# Editing an antibody against a muconolactone isomerase domain protein

Target, a muconolactone isomerase domain-containing protein from a Chlorobiota bacterium: MKCFMITVALPGTFTPEFSSLIPPQRAYINKLMGRGIVSTYTLSADRTKLWIIMFGEDMEEIEECLSKFPMQRYMDAEIDEVMFHNNAAHYVFPMSLN

Starting antibody Fv, with heavy (HC) and light (LC) chains each numbered sequentially: VH: QVQLQQSGAELVKPGASVKISCKASGYDFEVYDINWVKQRPGKGLEWIGQIKIFNGITNYNGKFKGKATLTADKSSSTAYMQFSSLTSEDSAVYFCARSMLSTHYAMAYWGQGTTLTVSS VL: DIQMTQTTSSLSASLGDRVSISCRASQDISKRLNWYQQKPDGTVKLLIHYTSSLRSGVPSRFSGSGFGTDYSLTITNLEQEDIATYFCQQSKSFPFTFGAGTKLEIK

A model of the two together, with the target as the first chain:
Amino acid sequence: MKCFMITVALPGTFTPEFSSLIPPQRAYINKLMGRGIVSTYTLSADRTKLWIIMFGEDMEEIEECLSKFPMQRYMDAEIDEVMFHNNAAHYVFPMSLN
Amino acid sequence: QVQLQQSGAELVKPGASVKISCKASGYDFEVYDINWVKQRPGKGLEWIGQIKIFNGITNYNGKFKGKATLTADKSSSTAYMQFSSLTSEDSAVYFCARSMLSTHYAMAYWGQGTTLTVSS
Amino acid sequence: DIQMTQTTSSLSASLGDRVSISCRASQDISKRLNWYQQKPDGTVKLLIHYTSSLRSGVPSRFSGSGFGTDYSLTITNLEQEDIATYFCQQSKSFPFTFGAGTKLEIK
């Protein structure tokens, strides 16, 4: 089991055709997160870059997963195998604004 | 079991046109780009261009623009390269090759090659 | 256009040897360097992409390294099946360009 960073460039302009793929894209990502295949799914503030952390046996397995993304034809992806992936603990303060 | 099966050898006269086919199987044809590569004896490999199957967008090496035309037929999972105004310098082996998604343009799967001979 | 130079056109080695094939780009290609093997029968396959990422099914005795303009392919424990011509190729920018190739022969 190996860890991969996927860096995705997205179109700068969201057409109706592209935007119609957002719901099925989210559904597919949620499925992969539920299976432990995807650990992070991060969109840049201007929505032109997407960063994904995925787990798989090799890069070709990751390619296969990417080929099934509803938005794959709009995604310009680079994959890097990473040595490690660490996350900081997140604390929820009492009396949070929520 | 990704396979790219190219059409057979061609023997043509100078000034003619030829169309070489590349039939894909074992994967979703629209997902990946198809590249074309020329190999002359002693000249190594030259990238001719690529076609994005999904939308038909092409990128050509400027050396081959106006000479080569890349097309695809989604219904038959077949990519085509057409040459016009052939000369003896076009005699070569021509490959089609499917790109990877991730590392852009690395050519992960190659056809067997099609030999084109242009003789007067 | 980015020019790719493989200065060694032919290389002879013995079974079990370690060999390295160099590839230099005319400008920085940011590790977008791929290695292909062409067997004597003409078949071509991708060995390594993105400088050092080994393609699935390629023996671990193949490896790649480099950065900037200077890259290399290394084969350890050379075997008979490694008789081939090896090409580097940059995928940084269009048009994609290849090195002239290095033919590996067994003594």
């Amino acid at each position: 089991m190996k860890c991969f960073m996927i860096t995705v460039a997205l179109p700068g302009t969201f057409t109706p055709e592209f935007s119609s793929l957002i719901p099925p894209q989210r559904a597919y990502i949620n499925k992969l997160m539920g299976r432990g295949i995807v650990s992070t799914y991060t969109l840049s503030a201007d929505r032109t870059k997407l960063w994904i952390i995925m787990f798989g046996e090799d890069m070709e397995e990751i390619e296969e997963c990417l080929s099934k993304f509803p938005m794959q034809r709009y995604m310009d992806a680079e994959i890097d195998e990473v040595m490690f992936h660490n996350n900081a603990a997140h604390y929820v303060f009492p009396m949070s604004l929520n | 079991q990704v396979q790219l099966q190219q059409s057979g050898a061609e023997l043509v006269k100078p000034g003619a046109s030829v169309k070489i086919s590349c039939k894909a199987s074992g994967y979703d044809f629209e997902v990946y780009d198809i590249n074309w590569v020329k190999q002359r004896p002693g000249k190594g490999l030259e990238w001719i261009g690529q076609i994005k199957i999904f939308n038909g967008i092409t990128n050509y090496n400027g050396k081959f623009k106006g000479k080569a035309t890349l097309t695809a037929d989604k219904s038959s999972s077949t990519a085509y390269m057409q040459f016009s105004s052939l000369t003896s310098e076009d005699s070569a082996v021509y490959f089609c090759a499917r790109s990877m998604l991730s590392t852009h343009y690395a050519m992960a799967y190659w056809g067997q090659g099609t030999t084109l001979t242009v003789s007067s | 256009d980015i020019q790719m130079t493989q200065t060694t056109s032919s290389l002879s080695a013995s079974l079990g040897d370690r060999v390295s094939i160099s590839c230099r780009a005319s400008q920085d290609i940011s590790k977008r360097l791929n290695w292909y093997q062409q067997k004597p029968d003409g078949t071509v396959k991708l060995l390594i992409h993105y400088t050092s990422s080994l393609r699935s099914g390629v023996p671990s005795r193949f490896s790649g390294s480099g950065f900037g303009t200077d890259y290399s392919l290394t084969i350890t424990n050379l075997e008979q099946e490694d008789i081939a011509t090896y090409f580097c190729q940059q995928s940084k920018s269009f048009p994609f360009t290849f090195g002239a190739g290095t033919k590996l022969e067994i003594k």

All structures and outcomes here are computed predictions, with no assay behind them.

## HC Thr103Val and LC Arg55Glu

HC Thr103, in CDR-H3, only grazes target Ala77, while LC Arg55, in CDR-L2, forms a salt bridge with target Glu60. What follows from removing a hydroxyl and reversing a charge?

Result: A large predicted loss, with no reliable pose. Glutamate facing Glu60 would plausibly repel it.

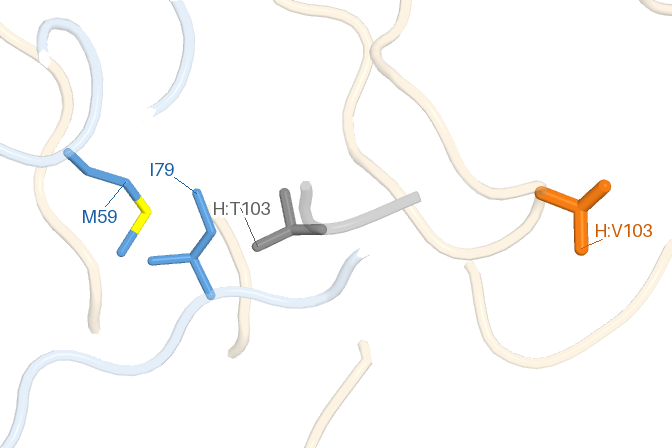
HC Thr103Val is overlaid on the earlier pose near target Met59 and Ile79, with the old side chain gray, the new one orange and target residues blue. Each close-up shows one of several predicted models, with close polar atoms joined by dashes; the text goes by what most predictions agree on, which may be fewer bonds.

## HC Asp33Arg and LC Ser56Lys

HC Asp33, in CDR-H1, has no steady contact, and LC Ser56, in CDR-L2, brushes target Asp58 and Glu60. What do two positive charges do?

Result: The candidate ranks far higher and becomes the running best. HC Arg33 pairs with target Asp76, and LC Lys56 rests against Glu60. Further salt bridges join HC Lys52 to Asp76, and HC Asp28 and Glu30 to target Arg73. Better charge matching is the likely reason.

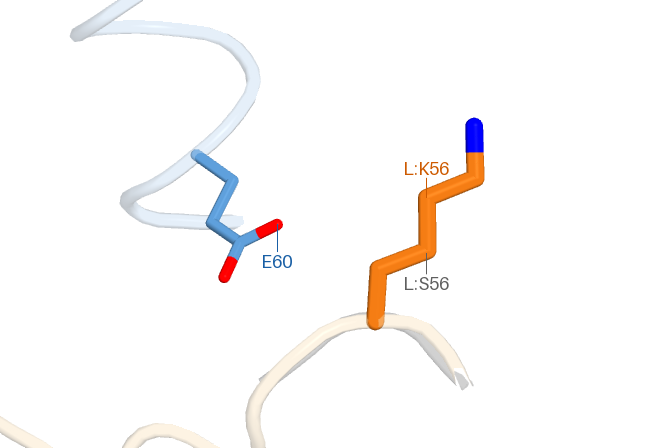
LC Ser56Lys is shown beside target Glu60.

## HC Ser102Thr and LC Arg32Tyr

HC Ser102, in CDR-H3, hydrogen-bonds to target Glu63 through backbone and side chain. LC Arg32, in CDR-L1, bridges target Glu78 and Asp80. How do threonine and tyrosine compare?

Result: The pair ranks lower. HC Thr102 packs more widely but keeps only the backbone bond. LC Tyr32 trades salt bridges for hydrogen bonds to Asp80 and the target's Ile79 backbone. Either change could be responsible.

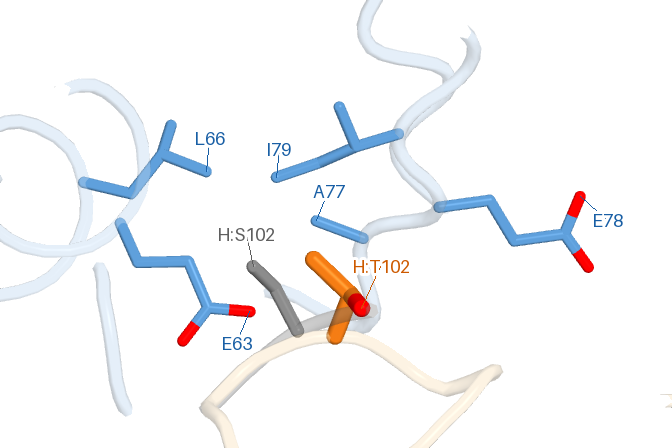
HC Ser102Thr is shown among target Glu63, Leu66, Ala77, Glu78 and Ile79.

## HC Asp28Ser, HC Phe54Gln and LC Arg55Lys

HC Asp28, in CDR-H1, pairs with target Arg73, and HC Phe54, in CDR-H2, lies against Arg73 and Tyr74. LC Arg55 bridges target Glu60. Can other polar residues stand in?

Result: The calculation strongly disfavors them. Both salt bridges vanish, and HC Gln54 touches only Arg73. Lysine keeps the charge, but may lack arginine's reach.

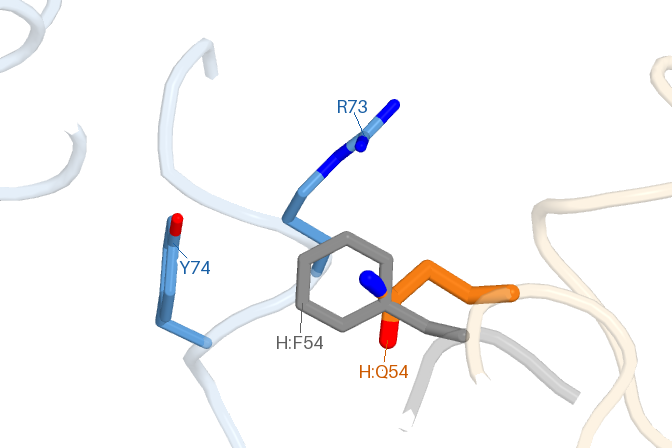
HC Phe54Gln is shown with target Arg73 and Tyr74.

## HC Val31Thr, HC Leu101Tyr and LC Tyr50Thr

HC Val31, in CDR-H1, skims target Gln72 and Arg73. HC Leu101, in CDR-H3, sits against the target's helical Leu66, Ser67 and Gln72, its backbone bonded to Glu63. LC Tyr50, in CDR-L2, contacts target Met59 and Asp80. Does redistributing hydroxyls matter?

Result: The ranking is about level, so the running best stands. HC Thr31 bonds to Gln72, and HC Tyr101 keeps leucine's contacts while adding bonds to the target backbone. LC Thr50 loses the Asp80 bond, perhaps offsetting those additions.

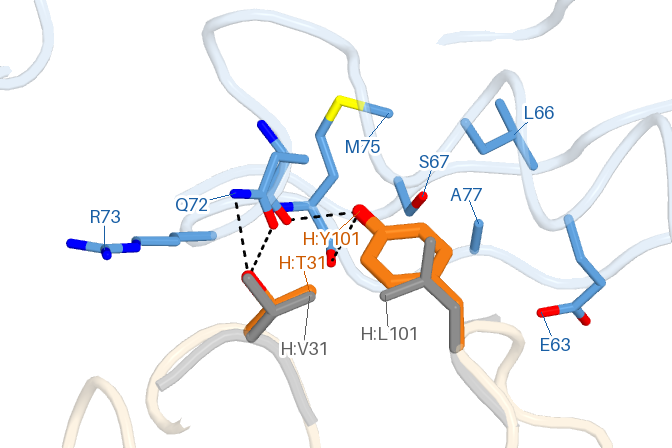
HC Leu101Tyr and Val31Thr are shown near target Glu63, Leu66, Ser67, Gln72 and Arg73.

## HC Met100Arg, HC Thr103Ile and HC His104Phe

In CDR-H3, HC Met100 leans on target Glu63, HC Thr103 makes only glancing contacts, and HC His104 bonds to the target's Ile79 backbone. How does a bulkier loop fare?

Result: It ranks far lower. HC Arg100 bridges target Glu63 and Glu64, and both new hydrophobic residues find packing. Yet the Ile79 bond, HC Leu101's backbone bond and LC Arg55's salt bridge disappear, suggesting that bulk unseats the loop.

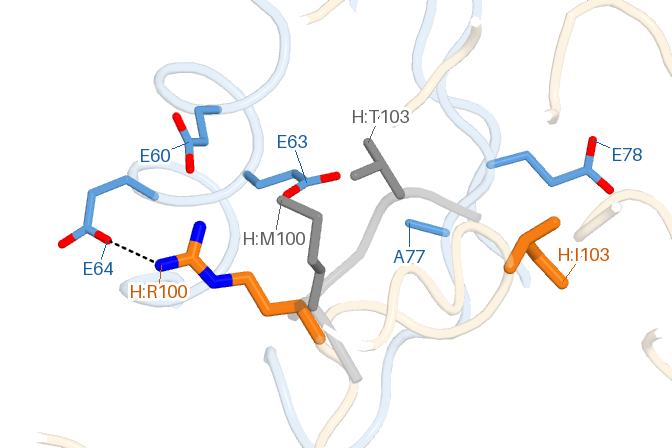
HC Thr103Ile and Met100Arg are shown near target Glu60, Glu63, Glu64 and Ala77.

## HC Lys52Tyr and HC His104Phe

HC Lys52, in CDR-H2, pairs with target Asp76, and HC His104 holds the Ile79 backbone of the same strand. What happens with tyrosine and phenylalanine here?

Result: The predicted loss is large. HC Tyr52 bonds to the target's Arg73 backbone, HC Phe104 hardly reaches Glu78, and HC Ser102 loses its bonds to Glu63. This strand probably needs polar partners, and phenylalanine's side chain cannot hydrogen-bond.

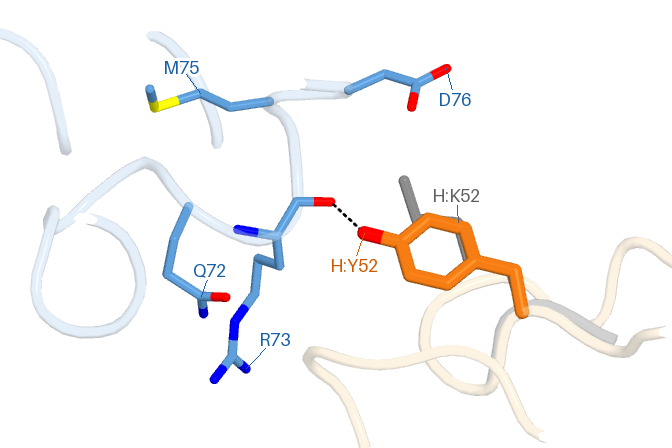
HC Lys52Tyr is shown with target Gln72, Arg73, Met75 and Asp76.

## HC Leu101Pro and LC Arg32Lys

HC Leu101 packs against the target's helical surface and bonds to Glu63, while LC Arg32 bridges target Glu78 and Asp80. What do a rigid ring and a different cation change?

Result: The prediction hardly moves, and neither edit is kept. HC Pro101 cannot donate the backbone bond, but still covers Leu66 and Ser67 and bonds to Gln72. LC Lys32 bridges only Asp80, and a new link from LC Lys31 to target Glu81 may compensate.

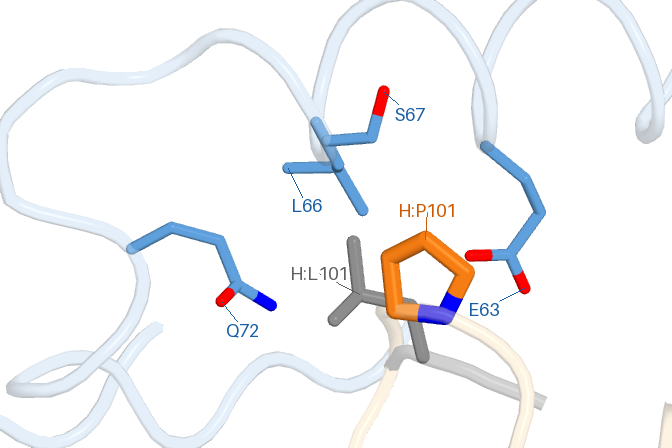
HC Leu101Pro is shown against target Glu63, Leu66, Ser67 and Gln72.

## HC Val31Asn and HC Thr103Ser

HC Val31 lies at the fringe of target Gln72 and Arg73, and HC Thr103 brushes target Met59, Glu63, Ala77 and Ile79. What comes of adding an amide and trimming a methyl?

Result: A predicted gain makes this the running best. HC Asn31 hydrogen-bonds to and packs against both Gln72 and Arg73, while HC Ser103 remains peripheral. The amide offers the clearer explanation, though neither edit is tested alone.

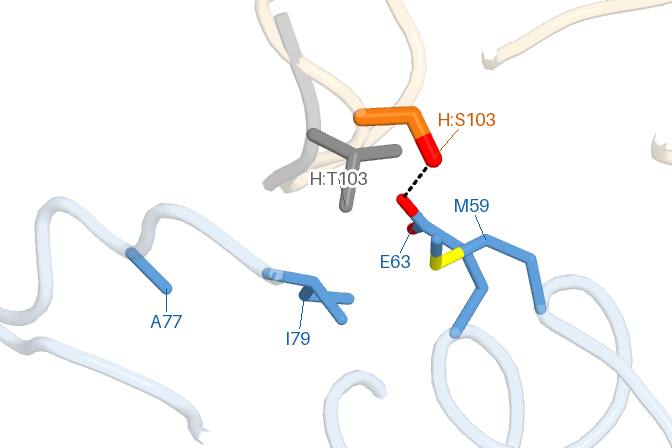
HC Thr103Ser is shown near target Met59, Glu63, Ala77 and Ile79.

## HC Glu30Met, LC Arg32Tyr and LC Lys56Ser

HC Glu30, in CDR-H1, bridges target Arg73, and LC Arg32 bridges target Glu78 and Asp80. LC Lys56 now only skims target Glu60 and Glu64. What if all three charges go?

Result: The calculation favors this candidate, the new running best. HC Met30 lies against Arg73, LC Tyr32 bonds to the Ile79 backbone, and LC Ser56 stays marginal. HC Lys52 gains bonds to the target backbone at Arg73 and Met75, as does HC Tyr105 at Ala77. These may outweigh the lost salt bridges. LC Arg32Tyr ranked lower alongside HC Ser102Thr, so its own contribution is uncertain.

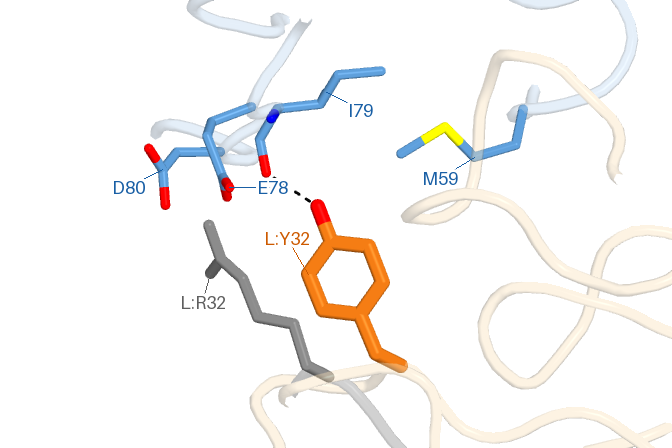
LC Arg32Tyr is shown with target Met59, Glu78, Ile79 and Asp80.

## HC Leu101His and LC His49Asn

HC Leu101 covers target Glu63, Leu66, Ser67 and Gln72. LC His49, in the framework, touches target Met59 and bonds to Glu60. How do more polar replacements do?

Result: They rank lower. LC Asn49 bonds to Glu60 and Glu63, but HC His101 merely grazes Gln72 and Met75, and two CDR-H3 backbone bonds to Glu63 go. Losing hold of the helix is the likely cost.

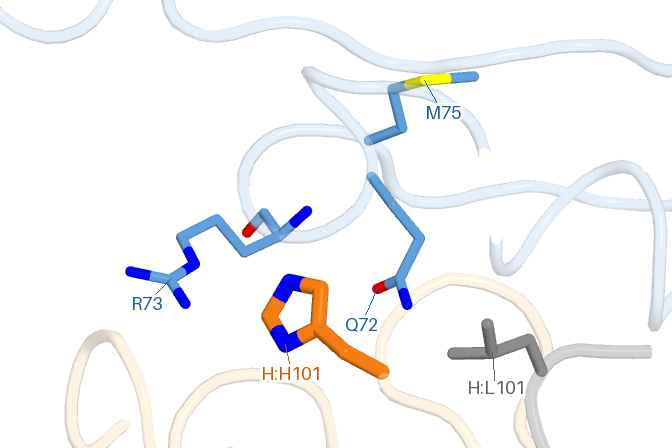
HC Leu101His is shown near target Gln72, Arg73 and Met75.

## HC Tyr32Glu and HC Arg33Gly

In CDR-H1, HC Tyr32 lightly touches target Glu63 and Ser67, and HC Arg33 pairs with target Asp76. What does a more acidic loop do?

Result: It is heavily disfavored. HC Glu32 bonds to target Gln72, but HC Gly33 makes no lasting contact, and HC Lys52 loses its bonds to the target backbone. Arginine probably helps anchor this region.

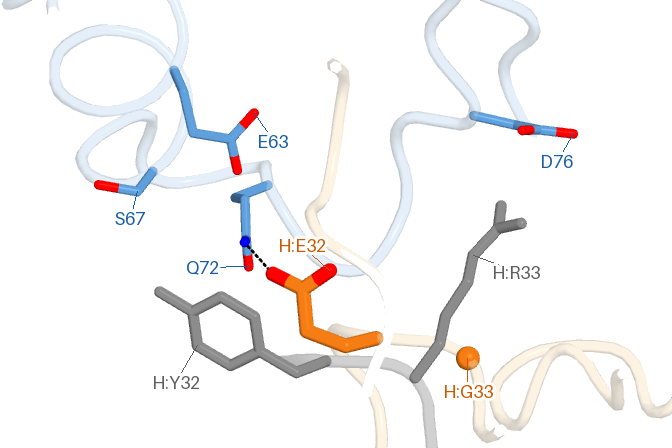
HC Tyr32Glu and Arg33Gly are shown with target Glu63, Ser67, Gln72 and Asp76.

## HC Asn31Ser, HC Leu101Ile and LC Leu54Phe

HC Asn31 bonds to target Gln72 and Arg73, HC Leu101 spans the helical patch, and LC Leu54, in CDR-L2, brushes target Glu60. Do these modest edits register?

Result: The candidate ranks much lower. HC Ser31 loses Arg73, HC Ile101 loses target Ser67 and Gln72, and LC Phe54 stays marginal. Shorter reach and different branching may loosen the fit.

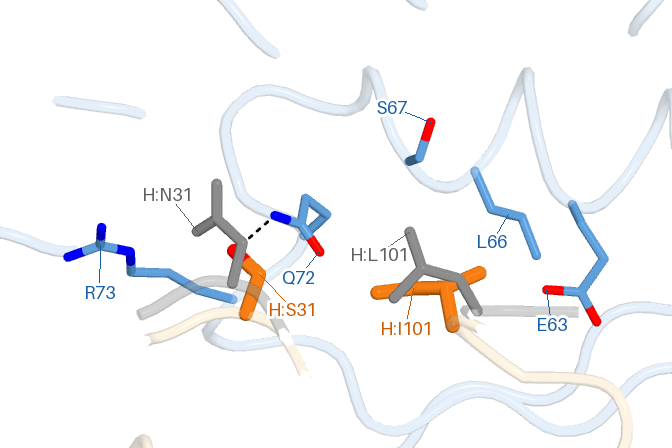
HC Leu101Ile and Asn31Ser are shown with target Glu63, Leu66, Ser67, Gln72 and Arg73.

## HC Asn31Val, HC Arg33Tyr and LC Ser53Asn

HC Asn31 and Arg33 hold target Gln72, Arg73 and Asp76. LC Ser53, in CDR-L2, bonds to the target's Met59 backbone. How do valine, tyrosine and asparagine serve?

Result: They bring a large predicted loss. HC Val31 only packs against Gln72, while HC Tyr33 and LC Asn53 scarcely reach the target. All three positions give up polar bonds, which likely explains the drop.

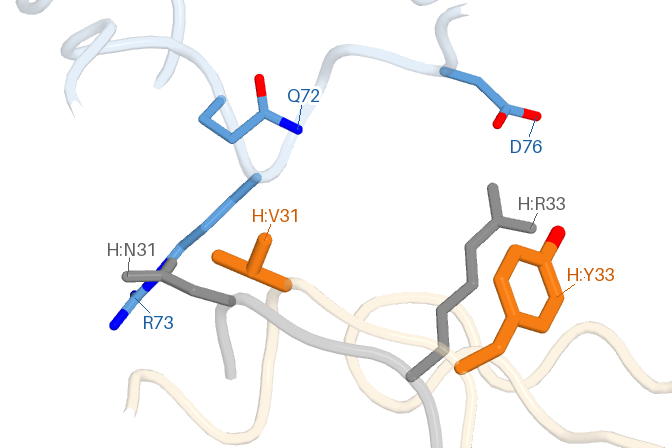
HC Asn31Val and Arg33Tyr are shown with target Gln72, Arg73 and Asp76.

## HC Leu101Phe and LC Ser53Val

HC Leu101 rests on the helical patch, and LC Ser53 bonds to the target's Met59 backbone. What does more hydrophobic surface bring?

Result: The ranking falls far lower. HC Phe101 reaches target Ala77 but leaves Ser67, and LC Val53 trades its hydrogen bond for contact with target Asp58. Since tyrosine was tolerated at HC 101, ring size alone is an unlikely cause.

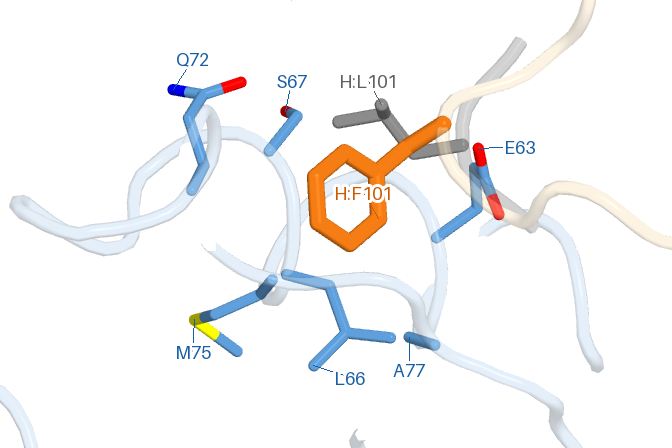
HC Leu101Phe is shown among target Glu63, Leu66, Ser67, Gln72 and Ala77.

## HC Met30Gln, HC Met100Glu and LC Tyr50Val

HC Met30 lies against target Arg73, and HC Met100 against target Glu63. LC Tyr50 touches target Met59 and bonds to Glu81. What follows from polar replacements for both methionines and a smaller residue for tyrosine?

Result: The calculation strongly disfavors the set. HC Gln30 hardly meets Arg73, LC Val50 loses contact, and HC Glu100 sits close to Glu63, where repulsion is likely.

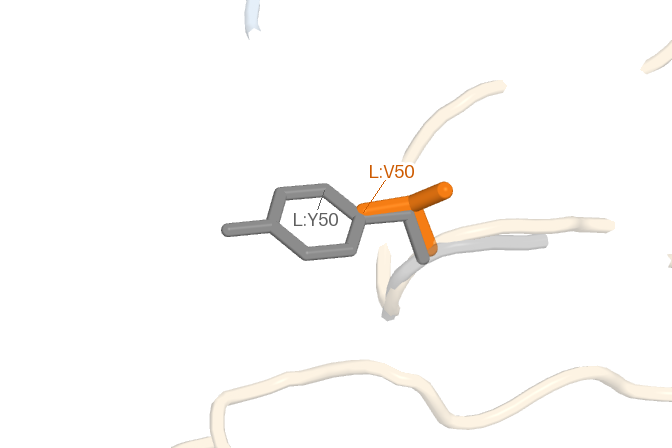
LC Tyr50Val is shown with no target residue close enough to draw.

## HC Ser103Gly and LC Tyr32Asp

HC Ser103 skims target Met59 and Ile79, and LC Tyr32 bonds to the Ile79 backbone. What happens when both shrink?

Result: The candidate ranks lower, and neither new residue makes a steady contact. Aspartate is probably too short and ill-suited to the acidic strand, while glycine may loosen CDR-H3.

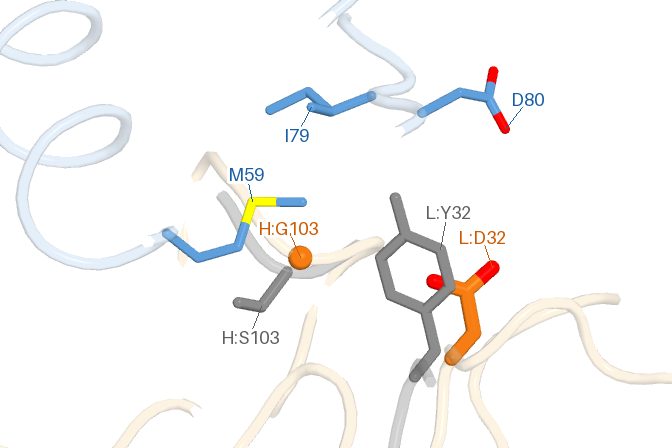
HC Ser103Gly and LC Tyr32Asp are shown near target Met59, Ile79 and Asp80.

## The final design

The overall best carries HC Glu30Met, Val31Asn, Asp33Arg and Thr103Ser, plus LC Arg32Tyr. It ranks far higher than the start, with a confidently predicted interface.

Final sequence: VH: QVQLQQSGAELVKPGASVKISCKASGYDFMNYRINWVKQRPGKGLEWIGQIKIFNGITNYNGKFKGKATLTADKSSSTAYMQFSSLTSEDSAVYFCARSMLSSHYAMAYWGQGTTLTVSS VL: DIQMTQTTSSLSASLGDRVSISCRASQDISKYLNWYQQKPDGTVKLLIHYTSSLRSGVPSRFSGSGFGTDYSLTITNLEQEDIATYFCQQSKSFPFTFGAGTKLEIK

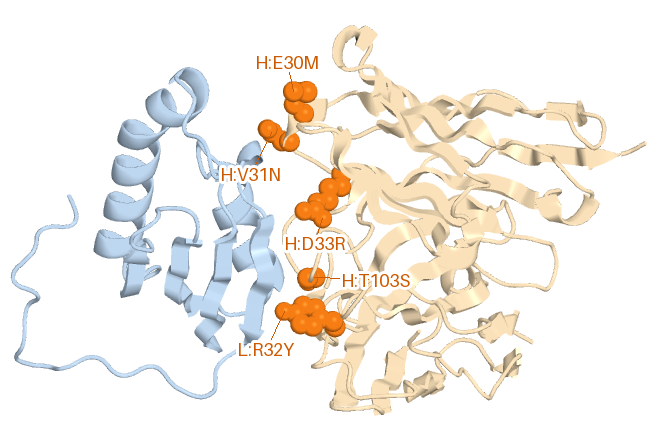
The final complex is shown with the target pale blue, the binder pale orange and side chains that differ from the start as orange spheres.

## What the target wants

Because edits come in groups, these preferences are inferred. The predictions favor positive partners for two target acids: HC Arg33 and Lys52 for Asp76, and LC Arg55 for Glu60. Around target Gln72 and Arg73, they favor HC Asp28's charge, HC Asn31's amide and packing from HC Met30 and Phe54.

At target Glu63, they favor neutral HC Met100 and hydrogen-bonding HC Ser102. Leucine suits HC 101, where the tolerated alternatives also keep contact with target Leu66, Ser67 and Gln72. Serine is the preferred small residue at HC 103. Hydrogen bonds to the target backbone come from HC His104, HC Tyr105, LC Tyr32 and LC Ser53, while LC His49 and Tyr50 cover target Met59.

The predictions argue against acids facing the target's acids, either charge at HC 100, branched hydrophobes at HC 103 and phenylalanine at HC 104. A new salt bridge is not enough when the surrounding hydrogen bonds are lost.